Researcher: A phenylalanine on a loop rich in aspartates marks this site on a CUB domain of rat cubilin. The binder is an antibody Fv.

Target: CGGILSGTQGTFAYHSPNDTYIHNVNCFWIVRTDEEKVLHVTFTFFDLESASNCPREYLQIHDGDSSADFPLGRYCGSRPPQGIHSSANALYFHLYSEYIRSGRGFTARWEAK

Starting design: VH: QVQLQESGPGLVKPSETLSLTCTVSGFSIEYAGWHWVRQAPGKGLEWLGVIINYGRPFYNTPFTSRLTISVDTSKNQFSLKLSSVTAADTAVYYCARIGSTYFAHWGQGTLVTVSS VL: EIVLTQSPDFQSVTPKEKVTITCRASQSVGTRLHWYQQKPDQSPKLLIKHASTLQSGIPSRFSGSGSGTDFTLTINSLEAEDAATYYCQQVVGFSLTFGQGTKLEIK

This is the structural model for those sequences.
Amino acid sequence: CGGILSGTQGTFAYHSPNDTYIHNVNCFWIVRTDEEKVLHVTFTFFDLESASNCPREYLQIHDGDSSADFPLGRYCGSRPPQGIHSSANALYFHLYSEYIRSGRGFTARWEAK
Amino acid sequence: QVQLQESGPGLVKPSETLSLTCTVSGFSIEYAGWHWVRQAPGKGLEWLGVIINYGRPFYNTPFTSRLTISVDTSKNQFSLKLSSVTAADTAVYYCARIGSTYFAHWGQGTLVTVSS
Amino acid sequence: EIVLTQSPDFQSVTPKEKVTITCRASQSVGTRLHWYQQKPDQSPKLLIKHASTLQSGIPSRFSGSGSGTDFTLTINSLEAEDAATYYCQQVVGFSLTFGQGTKLEIK
């Protein structure tokens, strides 16, 4: 899971298999576009464990290409992250889960602007 | 190509608010991060802050109490307000756009003098 | 905050000489270190991006090297037009800082 994605548009996703669950998920995506463009991301599916501060299962998004870059937010529950835009040409995504149940995950579309 | 141009008063009295506008052409201000950088006479470059397209600003720590950066998407402009100015705020003020992690697009700069 | 310290602050130089300017970061910045040239009464001009990549339109006598905390800008055969102030710059998160500058003057 995870990877480096480039170009002008694309999609990426994680979906837990049916009738299974996975322990200790750590997936990382970097989306990078041309250096003078920016990124806009929308989620067409999003379903992670809902809990205060997302302690056990979350998608964390950083404005840049590393976990050291500014965190845009930590997201869980069933509401898709909104208004995900980069300030420059890259976004970094970290899916973490101690235990991800069947049918959970997300689908993201991204576009360079 | 992306072009940036600063405008505003060149003279501001102490304790008043310094106000500048950067007009952007060749790129929609709705996208990207838009920065202010200044340079006191004979001194180095100092980053002030950034605003991202949805109006979320981030300020360099010394300026958090005095600085406001805002965007007007209808005019394709972003602006800077620095309150309670002193002579130490006399500088050339630049607006700039980041391209990755570097600044490839700068305005021409505008000198603002803080003087009675 | 990541502090960038340049050396030297000032250097008087002779045309055709090799000039080296250094930039040291207080914490690792990977290769996210960029170099600018600024002539009097002008905006800064990007020379080197990502530590070592020459910006389009910049003469090949300019080069950059380094990663992590120690970076170098080199002018291999100085020309009179290279008299300027040079700045390094980095961004990690919202810690965006410039070095204090290195002024080169022609003898």

How should I read the results?

Modeller: Both the structures and the effects on binding are computed estimates, unchecked by experiment. Binder residues are labelled VH or VL, and numbering is sequential along each chain.

Researcher: What happens with VH Ala32Pro/Tyr102Ile?

Modeller: VH Ala32 grazes target Val38, Ser86 and Ser87, while VH Tyr102 lies against target Glu35 and hydrogen-bonds to it. The pair ranks worse than the start, with no reliable pose. Proline lacks a backbone NH and isoleucine a hydroxyl, so either could be responsible.

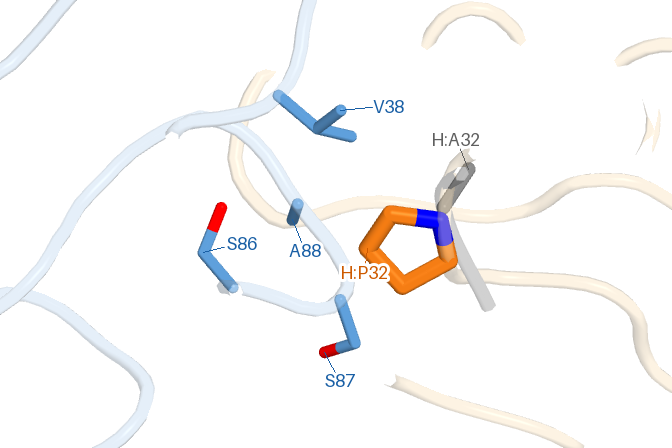
VH Ala32Pro is overlaid on the earlier pose near target Val38, Ser86 and Ser87, with the old side chain gray, the new orange and the target blue. Each close-up shows one of several predicted models, with close polar atoms joined by dashes; the text counts only contacts that most of the models share.

Researcher: And VH Ile98Thr?

Modeller: VH Ile98 rests against target Ala88. The predicted effect is negative. The binder's placement becomes uncertain, so lost nonpolar contact is only a possible reason.

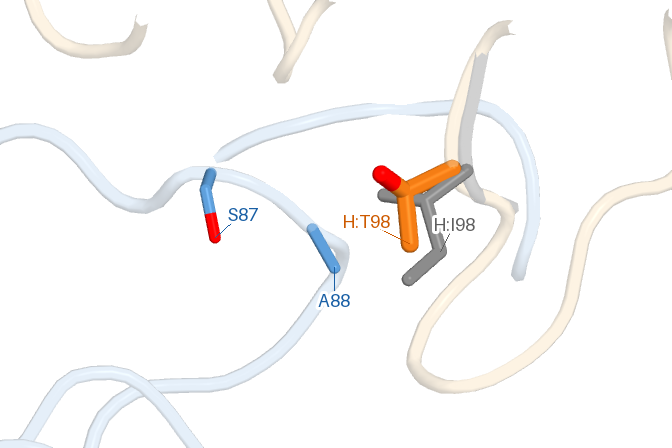
VH Ile98Thr is overlaid on the earlier pose beside target Ser87 and Ala88.

Researcher: What about VH Ser100Gly/VL Phe94Thr?

Modeller: VH Ser100 meets target Glu35, their backbones hydrogen-bonded, and VL Phe94 leans on target Phe70. This variant underperforms in silico. No dependable structure shows which change matters.

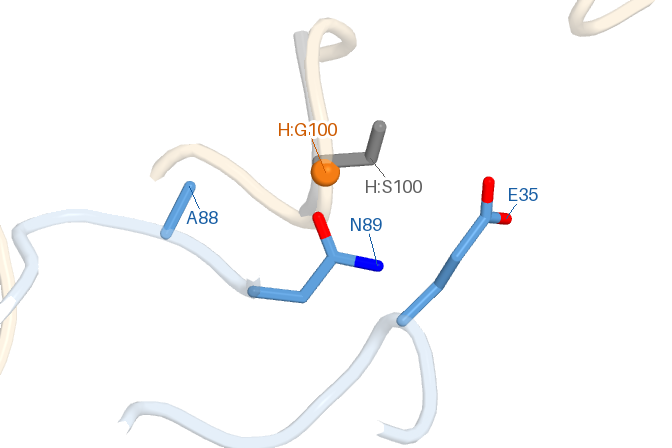
VH Ser100Gly appears with target Glu35, Ala88 and Asn89.

Researcher: How does VH Ala32Phe/Asn53Gln fare?

Modeller: VH Ala32 has only its glancing contacts, and VH Asn53 sits against target His85. By the model, the variant is less likely to bind. Both side chains grow, so crowding is conceivable, but the pose is unresolved.

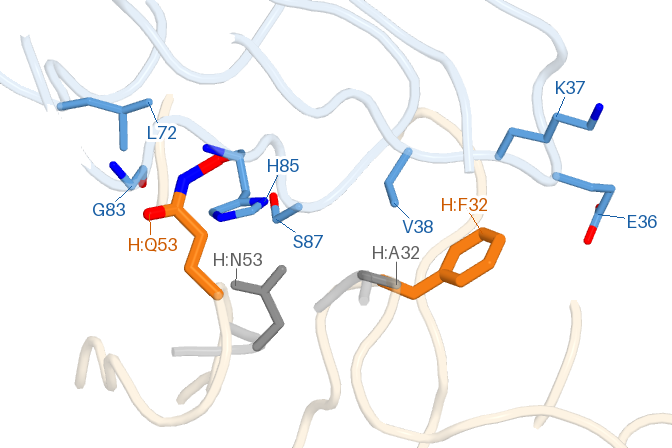
VH Ala32Phe/Asn53Gln is shown with target Val38, Gly83, His85 and Ser87.

Researcher: And VH Ile98Glu/VL Gly93Tyr?

Modeller: VH Ile98 contacts target Ala88, and the VL Gly93 backbone hydrogen-bonds to target Asp69. The combination ranks worse. Without a trustworthy pose, added negative charge at an acidic site and lost glycine flexibility are both guesses.

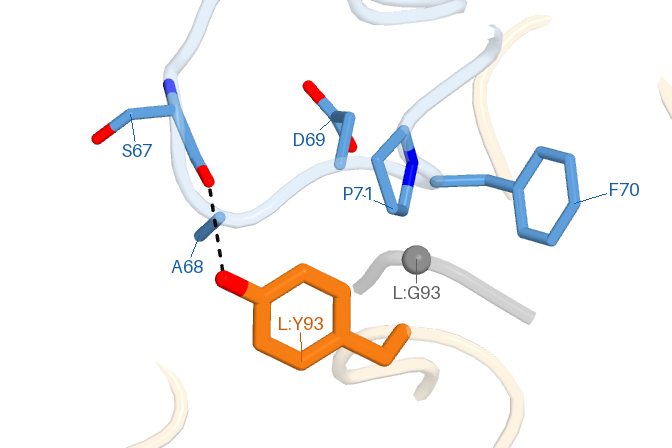
VL Gly93Tyr appears beside target Ala68, Asp69 and Phe70.

Researcher: What does VL Phe94Thr do alone?

Modeller: It removes the CDR-L3 ring that meets target Phe70, and the predicted effect is negative. No clear pose emerges, though the starting arrangement may depend on that aromatic contact.

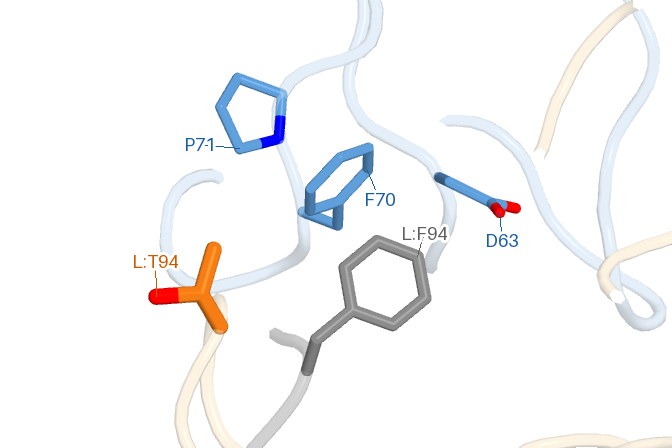
VL Phe94Thr is shown with target Asp63, Phe70 and Pro71.

Researcher: And VH Asn53Pro/VL Phe94Thr?

Modeller: The old residues touch target His85 and Phe70, respectively. This trial underperforms in silico. Its geometry is uncertain, and proline's share is unknown because the VL change is unfavorable by itself.

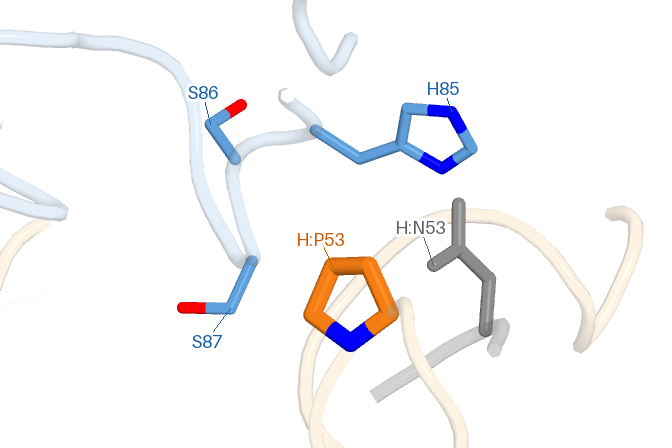
VH Asn53Pro appears near target His85, Ser86 and Ser87.

Researcher: How does VH Ile52Leu compare?

Modeller: VH Ile52, in CDR-H2, lies against target Ser87. Leucine ranks worse, leaving the start as the running best. The two residues are the same size, so branching may matter, but no pose is firm enough to tell.

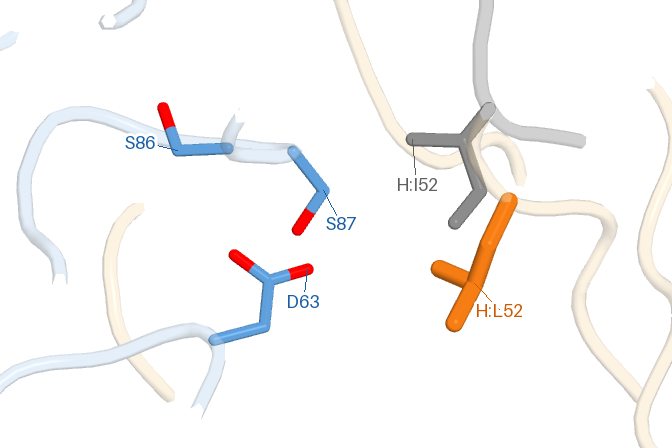
VH Ile52Leu is shown with target Asp63, Ser86 and Ser87.

Researcher: What about VH Gly99Arg/VL Phe94Thr?

Modeller: VH Gly99, in CDR-H3, just brushes target Glu35, while VL Phe94 lies against target Phe70. The pair ranks far better and becomes the running best. VH Arg99 hydrogen-bonds to the backbone of target Glu35, Lys37 and Ser87 and rests on Ala88. VL Thr94 touches target Phe70 and Pro71. The backbones of VH Ala32 and Ser100 also gain hydrogen bonds to target Ser86 and Ser87, respectively. Since the threonine alone ranks worse, arginine probably drives the gain, its long, positive side chain reaching carbonyl oxygens that glycine cannot.

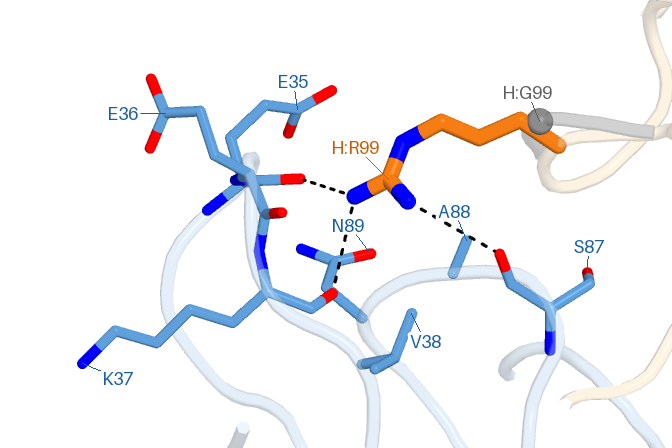
VH Gly99Arg appears near target Glu35, Lys37, Ser87 and Ala88, with the old binder overlaid on the new pose.

Researcher: And VL Val91Phe?

Modeller: VL Val91, in CDR-L3, has no consistent contact with the target. With phenylalanine, the design is far more likely to bind, by the model, and the change is carried forward. The new ring lies against target Phe70, plausibly filling a gap that valine is too short to span.

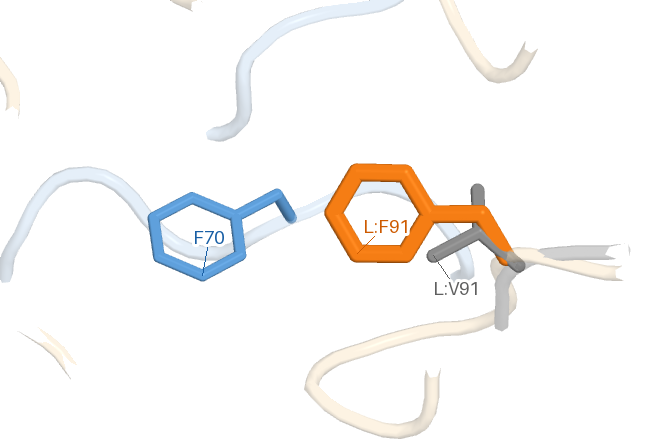
VL Val91Phe is shown beside target Phe70.

Researcher: What comes of VH Glu30Tyr/Phe58Val?

Modeller: VH Glu30 rests against target His85 and hydrogen-bonds to it through its own backbone, while VH Phe58 meets target Phe70. The predicted effect is strongly negative. Both replacements still touch those partners, but the hydrogen bond to target His85 disappears. VH Ala32 also loses its hold on target Ser86, and VH Arg97 its close packing with target Ser87. Either added bulk in CDR-H1 or the missing ring in CDR-H2 could shift the binder.

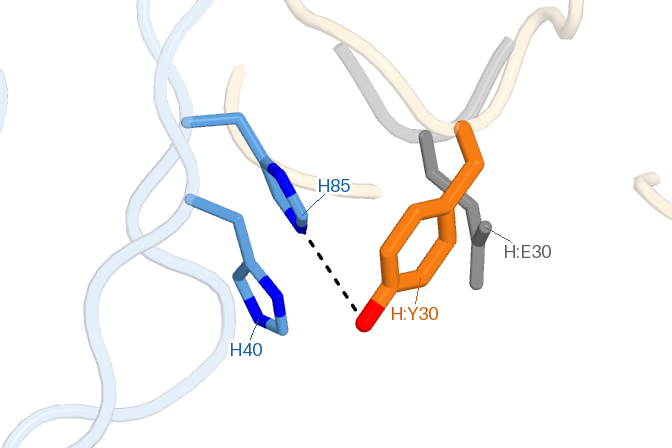
VH Glu30Tyr appears with target His40 and His85.

Researcher: How does VH Arg99Met fare?

Modeller: In the running best, VH Arg99 hydrogen-bonds to the backbone of target Glu35 and leans on Ala88. Methionine underperforms in silico by a wide margin. It lies along target Glu35 and Glu36 without that bond, and VH Arg97 loses its contacts with target Ser87. New contacts elsewhere, including a hydrogen bond from VH Tyr102 to target Glu35, do not compensate. Length alone seems insufficient without a positive, hydrogen-donating tip.

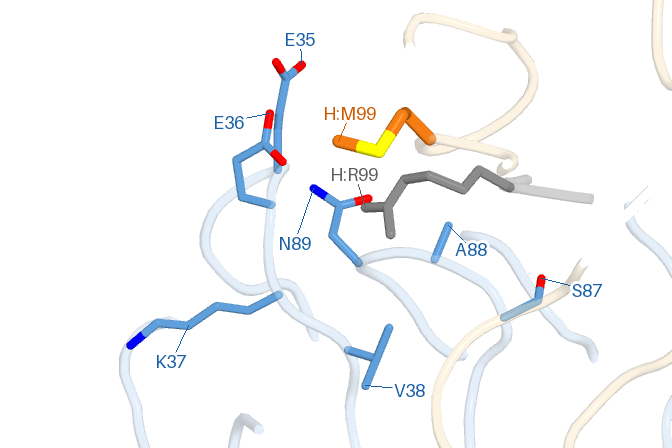
VH Arg99Met is shown among target Glu35, Glu36, Lys37 and Ala88.

Researcher: And VH Arg97Tyr/VL Phe91Tyr?

Modeller: VH Arg97 sits against target Ser87 and hydrogen-bonds to its backbone, while VL Phe91 touches target Phe70. The pair ranks far worse. VH Tyr97 keeps the bond but not the packing, and VL Tyr91 still meets target Phe70. The backbone bonds from VH Ala32 and Ser100 to target Ser86 and Ser87 vanish. A rigid, neutral ring may suit that loop less than arginine, or a hydroxyl may be unwelcome beside target Phe70. This trial cannot separate the two.

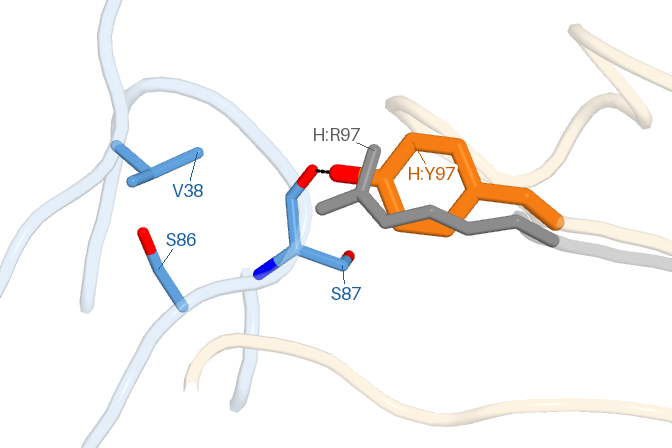
VH Arg97Tyr appears near target Val38, Ser86 and Ser87.

Researcher: What happens with VH Ile98Thr/Ser100Gly?

Modeller: VH Ile98 now only skims target Ser87, to which the VH Ser100 backbone hydrogen-bonds. The variant outperforms the running best in silico, and both changes are kept. Threonine's contact is just as light, and glycine retains the bond. Between them, VH Arg99 gains contact with target Glu36 and regains its bond to the Lys37 backbone, although VH Ile52 leaves target Leu72. Smaller neighbors may help the arginine settle, but neither can be credited alone. VH Ile98Thr ranks worse in the starting design, where isoleucine has a firmer contact to lose, so context seems to matter.

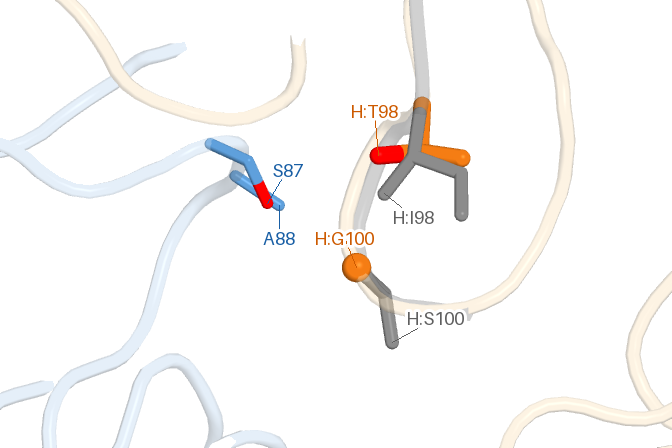
VH Ile98Thr/Ser100Gly is shown beside target Ser87 and Ala88.

Researcher: And VH Arg99Lys?

Modeller: VH Arg99 bonds to the backbone of target Glu35 and Lys37 and lies against Glu36 and Ala88. Lysine ranks about the same, so the running best keeps arginine. The lysine forms a salt bridge with target Glu36 instead, and VH Ile52 touches target Leu72 again. Set beside methionine, this suggests that positive charge on a long side chain matters more than the exact bonding pattern.

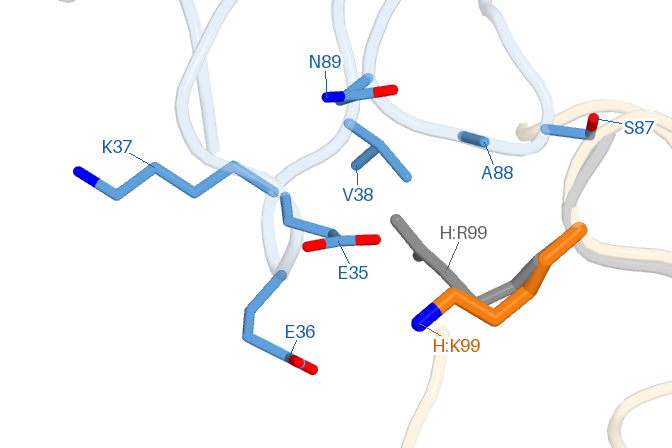
VH Arg99Lys appears with target Glu35, Glu36, Lys37 and Ala88.

Researcher: What about VH Arg99Gly/VL Gly93Asn?

Modeller: VH Arg99 has those same contacts, and VL Gly93 shares a backbone hydrogen bond with target Ala68. By the model, this variant is far less likely to bind. VL Asn93 preserves its bond, but VH Gly99 merely grazes target Ser87 and Ala88. VH Phe27, Glu30 and Ala32 lose contacts with target Val38, His85 and Ser86, while VL Arg32 gains a salt bridge to target Asp65. Losing the arginine is the likelier cause, though the asparagine may contribute.

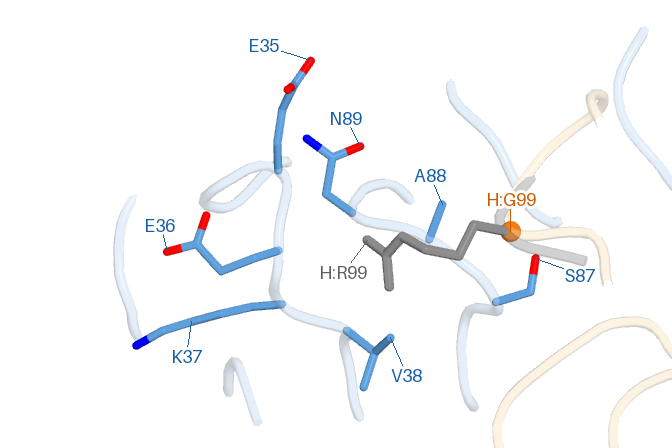
VH Arg99Gly is shown near target Glu35, Glu36, Ser87 and Ala88.

Researcher: Which design is best overall?

Modeller: The one carrying VH Ile98Thr/Gly99Arg/Ser100Gly and VL Val91Phe/Phe94Thr. It ranks far better than the start, and its interface is predicted with confidence.

Final design: VH: QVQLQESGPGLVKPSETLSLTCTVSGFSIEYAGWHWVRQAPGKGLEWLGVIINYGRPFYNTPFTSRLTISVDTSKNQFSLKLSSVTAADTAVYYCARTRGTYFAHWGQGTLVTVSS VL: EIVLTQSPDFQSVTPKEKVTITCRASQSVGTRLHWYQQKPDQSPKLLIKHASTLQSGIPSRFSGSGSGTDFTLTINSLEAEDAATYYCQQFVGTSLTFGQGTKLEIK

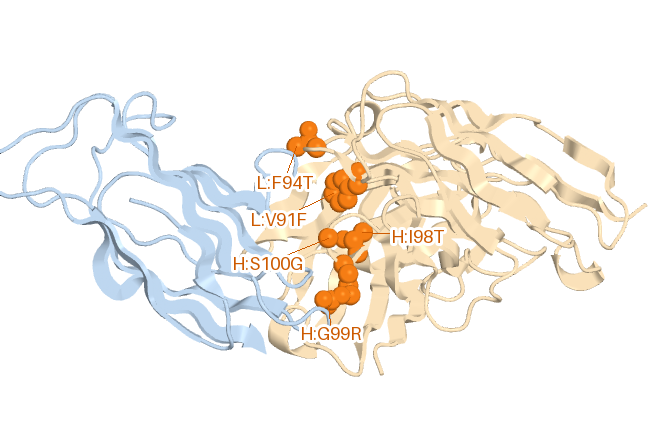
The whole final complex is shown with the target pale blue, the binder pale orange and the side chains that differ from the start as orange spheres.

Researcher: What does this target want from a binder?

Modeller: The predictions favor a long, positive side chain at VH position 99, either arginine or lysine, facing the target loop from Glu35 to Lys37. They also favor nonpolar cover for target Phe70, with phenylalanine at VL position 91 joined by VH Val50, Ile52 and Phe58. Target Ser86 and Ser87 are held by VH Arg97 and the backbones of VH Ala32 and Gly100, and every variant that ranks far worse loses some contact there. VL Arg32 adds a salt bridge to target Asp69.

With VH Arg99 present, the predictions favor threonine and glycine together on either side of it and accept threonine at VL position 94. They argue against methionine or glycine at VH position 99. More tentatively, since these come only in pairs, they disfavor proline or a large ring at VH position 32, tyrosine at VH position 30 or 97, and valine in place of VH Phe58.